# A minibinder for a DUF4123 protein from Herbaspirillum

The target was a DUF4123 domain-containing protein from Herbaspirillum, and the sequence used may represent just one domain of it. Its binding site comprised exposed β-strands and neighboring helices and loops, with hydrophobic side chains lying among charged ones. All structures and binding outcomes described here were predicted computationally, not measured.

Target sequence: MPSEIKYRLAQLRTATPQLRLYALVDGFHYHQHHEQALEESPSVRGLFIGTVDEHLAPSGPWLLDAESAPFDLVSHAALLETRVASVSWIITTMELDALAHALQSRMQMELPDGRLALLRLWDPRALASAARDFDETQRRYLFEGITEWLLLREGRRVRIGRHDAQDH

Starting binder, 79 residues: MKMRIEIERDDDSVKVTIHFPDGTKITGVGHRDDDDDDDEIIAIATVRLKDGREAERTIRVTERPNGSYIVDIIRIAER

Predicted complex (target, then binder):
Amino acid sequence: MPSEIKYRLAQLRTATPQLRLYALVDGFHYHQHHEQALEESPSVRGLFIGTVDEHLAPSGPWLLDAESAPFDLVSHAALLETRVASVSWIITTMELDALAHALQSRMQMELPDGRLALLRLWDPRALASAARDFDETQRRYLFEGITEWLLLREGRRVRIGRHDAQDH
Amino acid sequence: MKMRIEIERDDDSVKVTIHFPDGTKITGVGHRDDDDDDDEIIAIATVRLKDGREAERTIRVTERPNGSYIVDIIRIAER
Repeated sequence: MPSEIKYRLAQLRTATPQLRLYALVDGFHYHQHHEQALEESPSVRGLFIGTVDEHLAPSGPWLLDAESAPFDLVSHAALLETRVASVSWIITTMELDALAHALQSRMQMELPDGRLALLRLWDPRALASAARDFDETQRRYLFEGITEWLLLREGRRVRIGRHDAQDH
Repeated sequence: MKMRIEIERDDDSVKVTIHFPDGTKITGVGHRDDDDDDDEIIAIATVRLKDGREAERTIRVTERPNGSYIVDIIRIAER
């Protein structure tokens, strides 16, 4: 876990002790860089598992409980973040399954004929663009229940909240 | 309560509209490309920033083999 993320979680926990920390990881880049596939466990969820995209799950988005997952998984995610835009961190009061369900739901869009489209929120570059470019109501939909979403961009830690002027 | 997306193709153009549950939308327009990126749609949307300025963003839609789509909203590289 990056020291900046640990410090930020501790700051936020002074007001909200029940906050939890998760890593959202691009499974394709994780496998490409570590030659190891992510697998589901009590602390890890594949966000394509149980969906129509299950066959793509190894290369899809993965959610790790950063405090209960095995140390090497969290360390590999932290290292991967420094190499390629593939990891972001979520601070929220939601439990793992609640957050997984929320992310699955918010990534999905329906076409008129019933087919699905997925908004690639697990790409930190696309996430940063959505946070900047969506209006307040659109951001509220995407970030509901999420206290902060953090990503690394060009060596800087970027923090995304529901409000950028009023709450921070 | 899900977002919806519409992709409207014409002979030489494409229009991509993303609808949010609150009724707001983002609309991009692009040209259809006949080359080796026919699985990819590029549409340019104008969005209003919170300071009132307008900016252009790329909506990239990539068709997967199973007929579903991946959607990216990307900042234009030069700002």

In the starting model, the binder's N-terminal segment formed backbone hydrogen bonds with the target's Glu110, while its sixth strand paired with the target's Leu116, Leu118 and Arg120. Each step below was compared with the reference, meaning the best design up to that point. Substitutions always refer to the binder.

## The sixth strand and the margins of the site

The first step, Ile73Gln, was predicted to destabilize the complex. In the sixth strand, Ile73 had rested against the target's Leu119 and Phe134, with its backbone hydrogen-bonded to the target's Ser129. Glutamine lost these interactions and only grazed the target's Ala126. A polar amide was probably a poor match for this hydrophobic patch, and the starting design remained the reference.

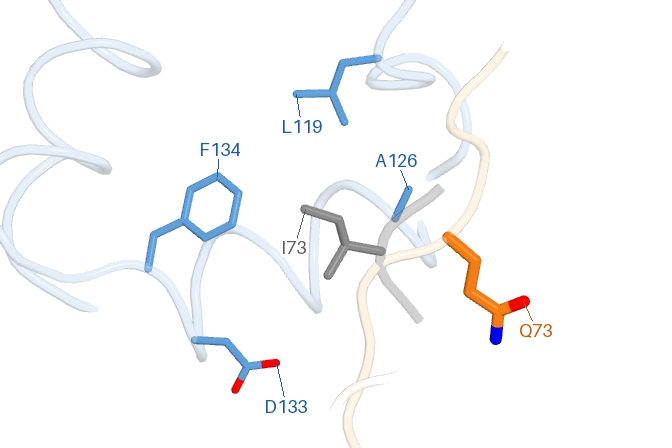
Ile73Gln near the target's Leu119, Ala126 and Phe134, with the old side chain in gray, the new one in orange and target residues in blue. Here and below, any dashes link polar atoms that lie close in one sampled model; the text counts only contacts that most of the models share.

Lys2Glu was also predicted to destabilize the complex and was discarded. Lys2, in the N-terminal loop, had formed a hydrogen bond with the target's Gln108. Glutamate gave up that bond and brought a negative charge near the target's Glu110, so both a lost attraction and a new repulsion may have contributed.

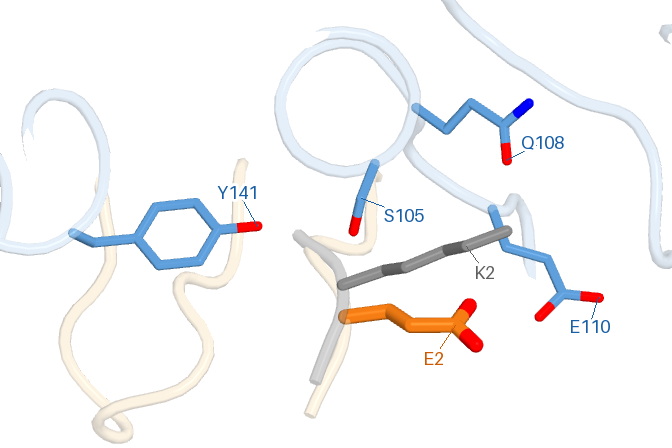
Lys2Glu with the target's Gln108 and Glu110.

With Ile70Phe, predicted stability was essentially unchanged. The aromatic ring met the same target residues as this sixth-strand isoleucine had: Leu118, Arg120 and Trp122. There appeared to be room for a larger hydrophobic group but no net benefit from it, and Ile70 stayed.

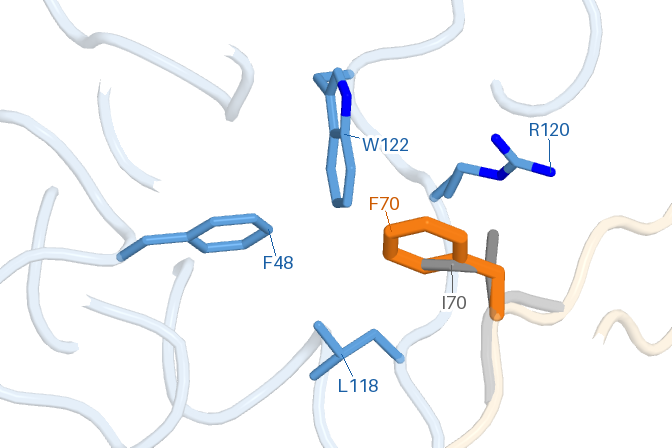
Ile70Phe beside the target's Leu118, Arg120 and Trp122.

Next door, Tyr69Leu made little difference to the modelled stability and was not adopted. Leucine lost tyrosine's hydrogen bond and packing with the target's Arg115. It preserved the contacts with the target's Leu111 and Ala117, as well as the backbone pairing, which suggested that these mattered more than the hydroxyl group.

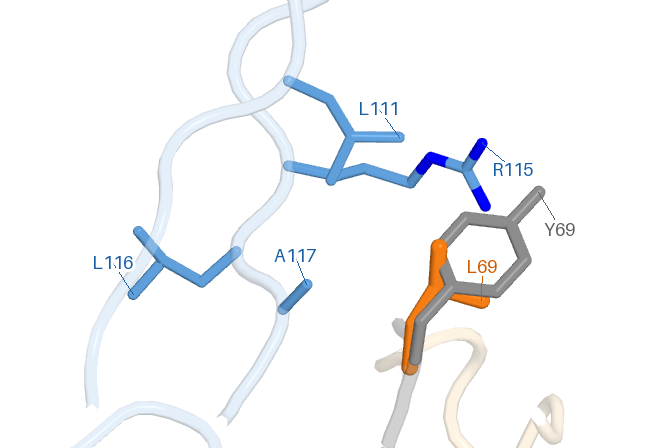
Tyr69Leu among the target's Leu111, Arg115, Leu116 and Ala117.

Leu49His, in the fourth strand, left the complex about as stable as before in the prediction. Leucine had only brushed the target's Arg132 and Asp133, whereas histidine lay against that aspartate and hydrogen-bonded to it. The new bond may merely have replaced one with water. The reference did not change.

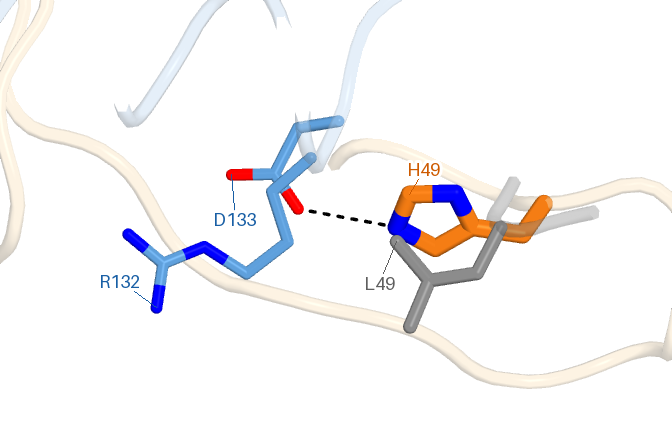
Leu49His facing the target's Arg132 and Asp133.

The sixth step combined Arg4Gly with Val71Tyr and was predicted to destabilize the complex. Glycine removed a salt bridge from the first strand to the target's Glu110. Val71 had touched the target's Met109 and made backbone bonds to its Leu118 and Arg120; tyrosine lost those bonds and lay instead by the target's Asp53, Leu56 and Leu118. The sixth strand appeared to have slipped along its partner, perhaps because of the bulky ring. Neither substitution was tested alone, and both were dropped.

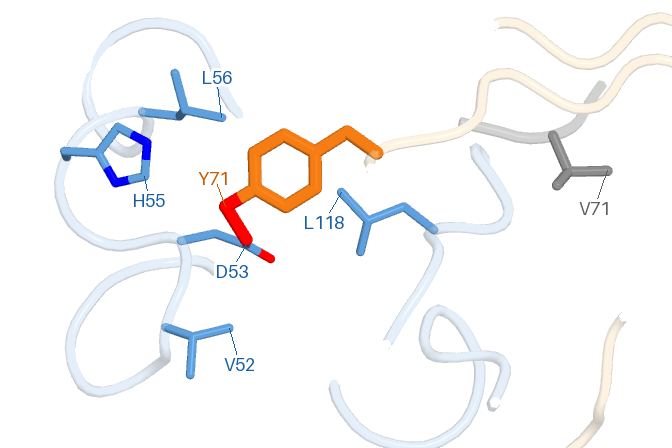
Val71Tyr near the target's Asp53, Leu56 and Leu118, with the old binder superimposed on the new pose.

## The N-terminal segment and the surface around the target's Met109

Together, Ile5Leu and Leu49Asn were predicted to stabilize the complex, and this design became the reference. In the first strand, Leu5 retained isoleucine's contacts with the target's Met109 and Leu111 and its backbone bonding to the target's Glu110, while also reaching the target's Ala117. Asn49 settled against the target's Arg132, which leucine had scarcely met. A better hydrophobic fit and a polar residue at a charged margin were both plausible explanations, but this step could not separate them.

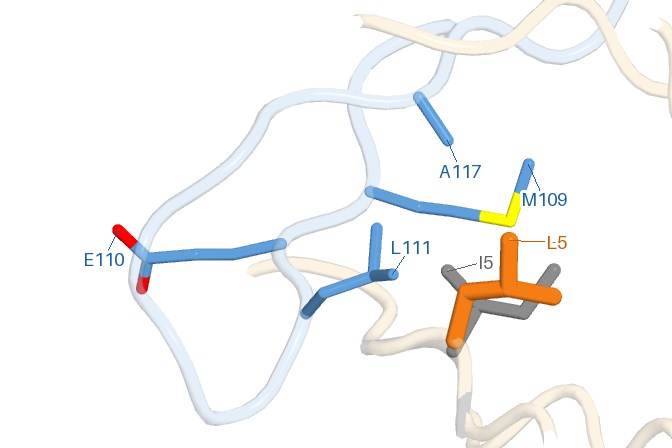
Ile5Leu with the target's Met109, Glu110, Leu111 and Ala117.

Met3Ala came next and was predicted to make the complex less stable. From the N-terminal loop, Met3 had stretched across the target's Met109, Leu119, Tyr141 and Leu142. Alanine kept the backbone pairing and added a backbone hydrogen bond to the target's Tyr141, but fell short of both leucines. The new bond apparently did not make up for the lost hydrophobic packing, so methionine was retained.

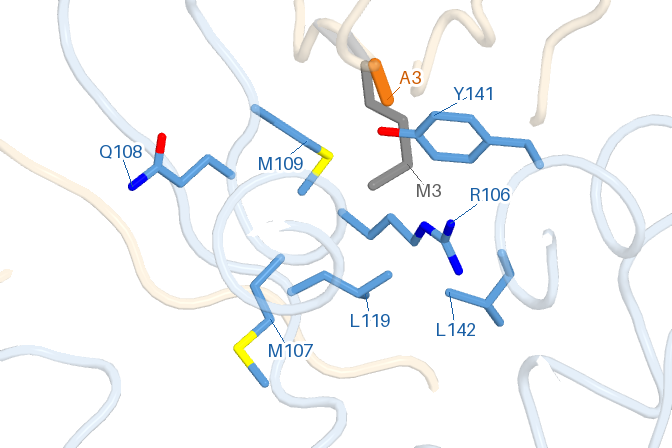
Met3Ala amid the target's Met109, Leu119, Tyr141 and Leu142.

The pair Arg4Tyr and Phe20Leu was predicted to destabilize the complex severely. In the reference, Arg4 made only glancing contact with the target's Met109 and Glu110, while Phe20, in the second strand, lay against the target's Phe134 and Gln138. The altered binder could not be placed reliably, so its contacts could not be interpreted. Loss of aromatic packing was one possible cause, although the tyrosine could also have been responsible. Neither was kept.

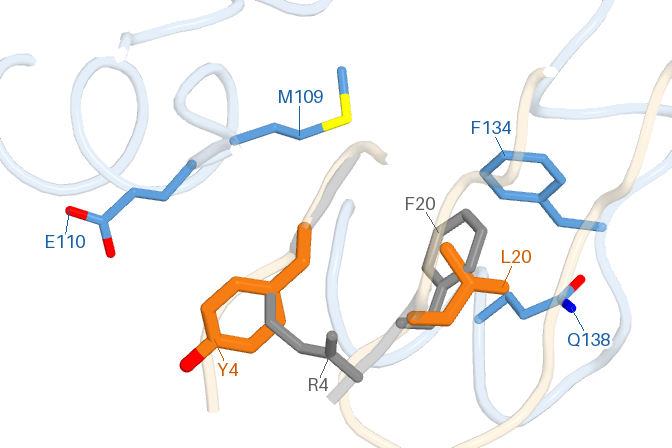
Phe20Leu and Arg4Tyr, shown with the target's Met109, Glu110, Phe134 and Gln138.

For Met1Tyr with Ile70Val, the prediction was a less stable complex, and the pair was set aside. The binder's first residue only skimmed the target's Tyr141, before and after. The shorter Val70 still touched the target's Arg120 but no longer its Leu118. Reduced hydrophobic coverage could explain the result, though valine's effect was not isolated.

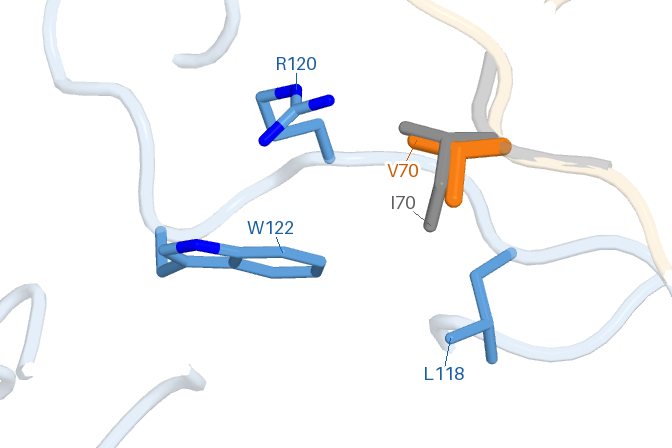
Ile70Val beside the target's Leu118, Arg120 and Trp122.

Ile70Met and Val71Ile, made together, were likewise predicted to destabilize the complex. Both sixth-strand residues gained neighbors: Met70 added the target's Trp122, and Ile71 added its Ala117 and Leu118 with the backbone pairing intact. However, the binder's Leu5 lost the target's Ala117, and the binder's Glu63 lost a salt bridge to the target's Arg115. The larger isoleucine may have crowded Leu5, but the cost could not be assigned to either substitution. The reference stood.

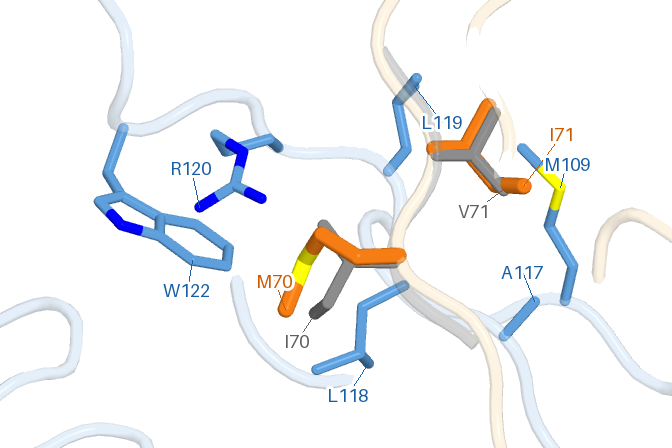
Val71Ile and Ile70Met along the target's Ala117, Leu118, Leu119, Arg120 and Trp122.

At the twelfth step, Met3Ile lowered the predicted stability of the complex and was rejected. Like alanine, isoleucine held on to the target's Met109 and Tyr141 but missed its Leu119 and Leu142. Hydrophobicity alone therefore seemed insufficient here; methionine's long, flexible chain probably reached a surface that shorter or β-branched side chains could not.

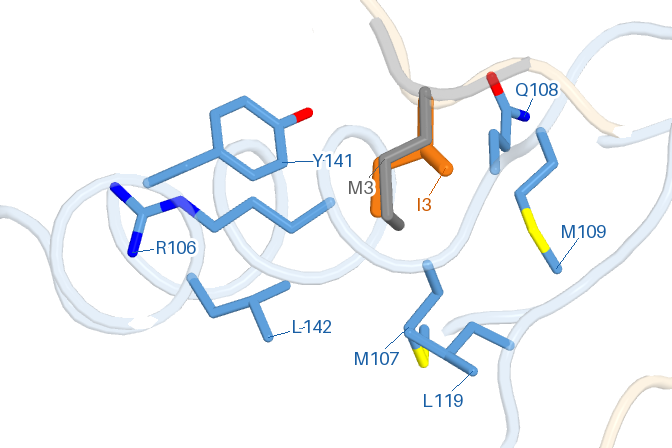
Met3Ile amid the target's Met109, Leu119, Tyr141 and Leu142.

## The charged flank and the first strand

Arg57Glu had no appreciable effect on predicted stability. In the fifth strand, Arg57 had formed a salt bridge with the target's Asp133 while sitting close to the positive charge of the target's Arg132. Glutamate reversed the arrangement, pairing with the arginine and approaching the aspartate. Either charge seemed to bring both attraction and repulsion, and the substitution was not carried forward.

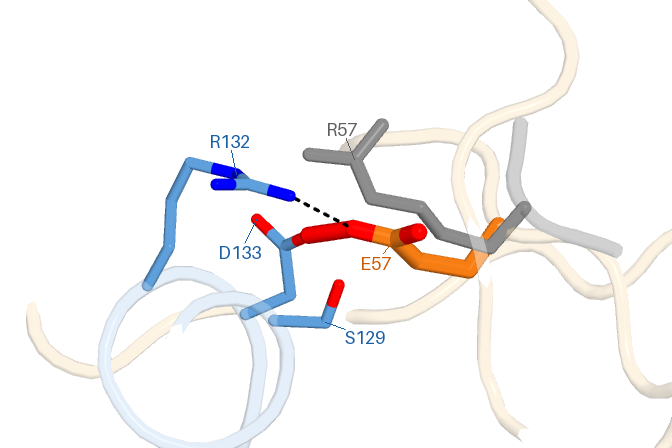
Arg57Glu opposite the target's Ser129, Arg132 and Asp133.

Asp72Gln was predicted to stabilize the complex, giving a new reference. The sixth-strand aspartate had made a salt bridge with the target's Arg120, but also lay near the target's negatively charged Asp123. Neutral glutamine hydrogen-bonded to that arginine without the repulsion. Farther along the binder, Ile74 came against the target's Arg125 and Ala126, and the backbone of Glu78 bonded to the same Arg125. Relieving the charge conflict may have let this end of the binder settle closer.

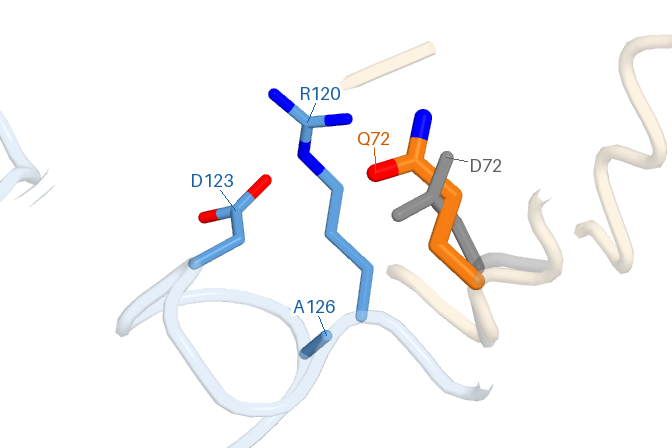
Asp72Gln with the target's Arg120, Asp123 and Ala126.

Glu78Gln, in the C-terminal loop, was predicted to destabilize the complex and was not retained. Glutamate had rested against the target's Arg125 and bonded to it through the backbone, whereas glutamine found no consistent partner. The binder's Ile74 also lost its target contacts, and its Arg75 lost a salt bridge to the target's Glu154. The negative charge may have helped hold the tail near Arg125, even without a direct salt bridge.

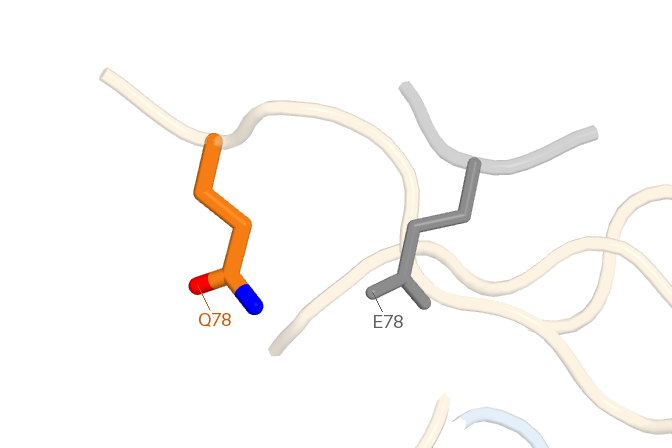
Glu78Gln, with the old binder superimposed on the new pose and no target residue near enough to be drawn.

Leu5Ile restored the original first-strand residue and was predicted to destabilize the complex, so leucine stayed. In this comparison, both side chains touched the target's Met109 and Leu111, and both residues made backbone bonds to its Glu110. The contacts thus did not explain the difference. The step nevertheless isolated a preference for leucine, supporting a role for it in the earlier gain with Leu49Asn.

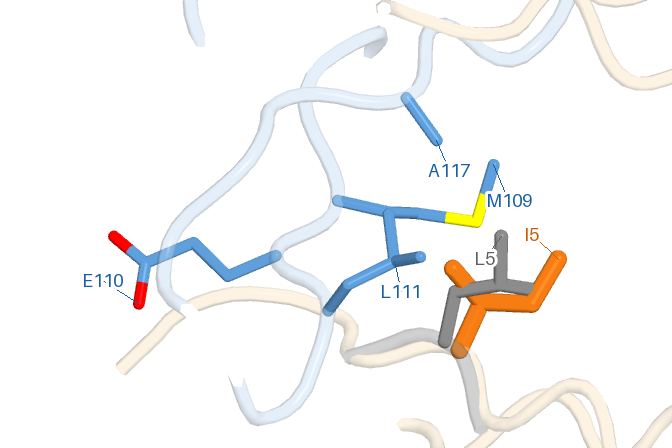
Leu5Ile with the target's Met109, Glu110, Leu111 and Ala117.

Arg57Asn was predicted to stabilize the complex and became the reference. Asparagine replaced the salt bridge to the target's Asp133 with a hydrogen bond, and carried no charge to oppose the target's Arg132. It thereby appeared to escape the compromise faced by both arginine and glutamate. Some backbone hydrogen bonds elsewhere disappeared, but hydrophobic contacts formed between the binder's Ile18, Phe20 and Val47 and the target's Met109, Leu142 and Phe134, respectively.

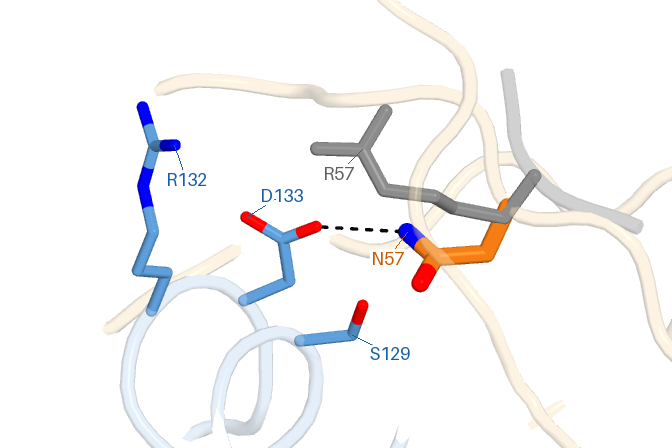
Arg57Asn opposite the target's Ser129, Arg132 and Asp133.

## What the target wants from a binder

The best design overall carried Ile5Leu, Leu49Asn, Arg57Asn and Asp72Gln. It was predicted to form a far more stable complex than the starting binder, and its interface was modelled with confidence.

Final binder sequence: MKMRLEIERDDDSVKVTIHFPDGTKITGVGHRDDDDDDDEIIAIATVRNKDGREAENTIRVTERPNGSYIVQIIRIAER

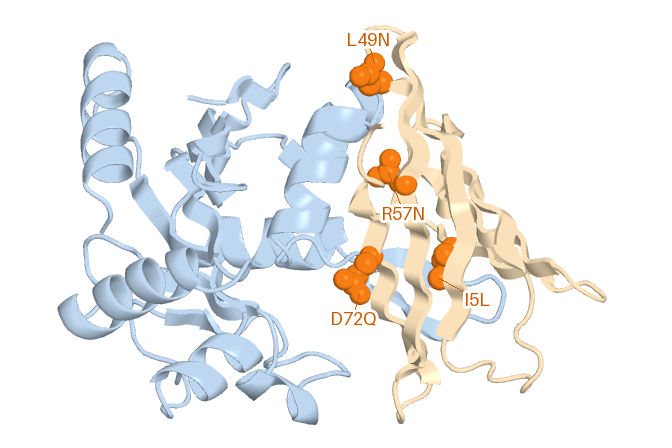
The whole final complex, with the target in pale blue, the binder in pale orange and side chains that differ from the start as orange spheres.

The predictions favored an interface built on backbone pairing, from binder positions 3 and 5 to the target's Glu110, and from positions 69 and 71 to its Leu116, Leu118 and Arg120. Around this framework, they favored well-fitted hydrophobic residues on the binder: a long methionine at 3, leucine at 5 and isoleucine at 73, covering the target's Met109, Leu111, Leu119, Phe134 and Tyr141. Binder position 69 accepted tyrosine or leucine, and position 70 isoleucine or phenylalanine. Keeping the binder's Phe20 and Val71 looked prudent, although replacements for them were tested only in pairs.

Where the target presented opposite charges close together, the predictions favored neutral amides: the binder's Gln72 by the target's Arg120 and Asp123, and the binder's Asn57 by the target's Arg132 and Asp133. The binder's Asn49 fitted that pattern but was never tested alone. Charge was still preferred in places, with lysine outperforming glutamate at binder position 2 and glutamate outperforming glutamine at 78. The changes to avoid, according to the predictions, were shortening Met3, making Ile73 polar, placing an acid at position 2 near the target's Glu110 and, more tentatively, adding bulk at position 71.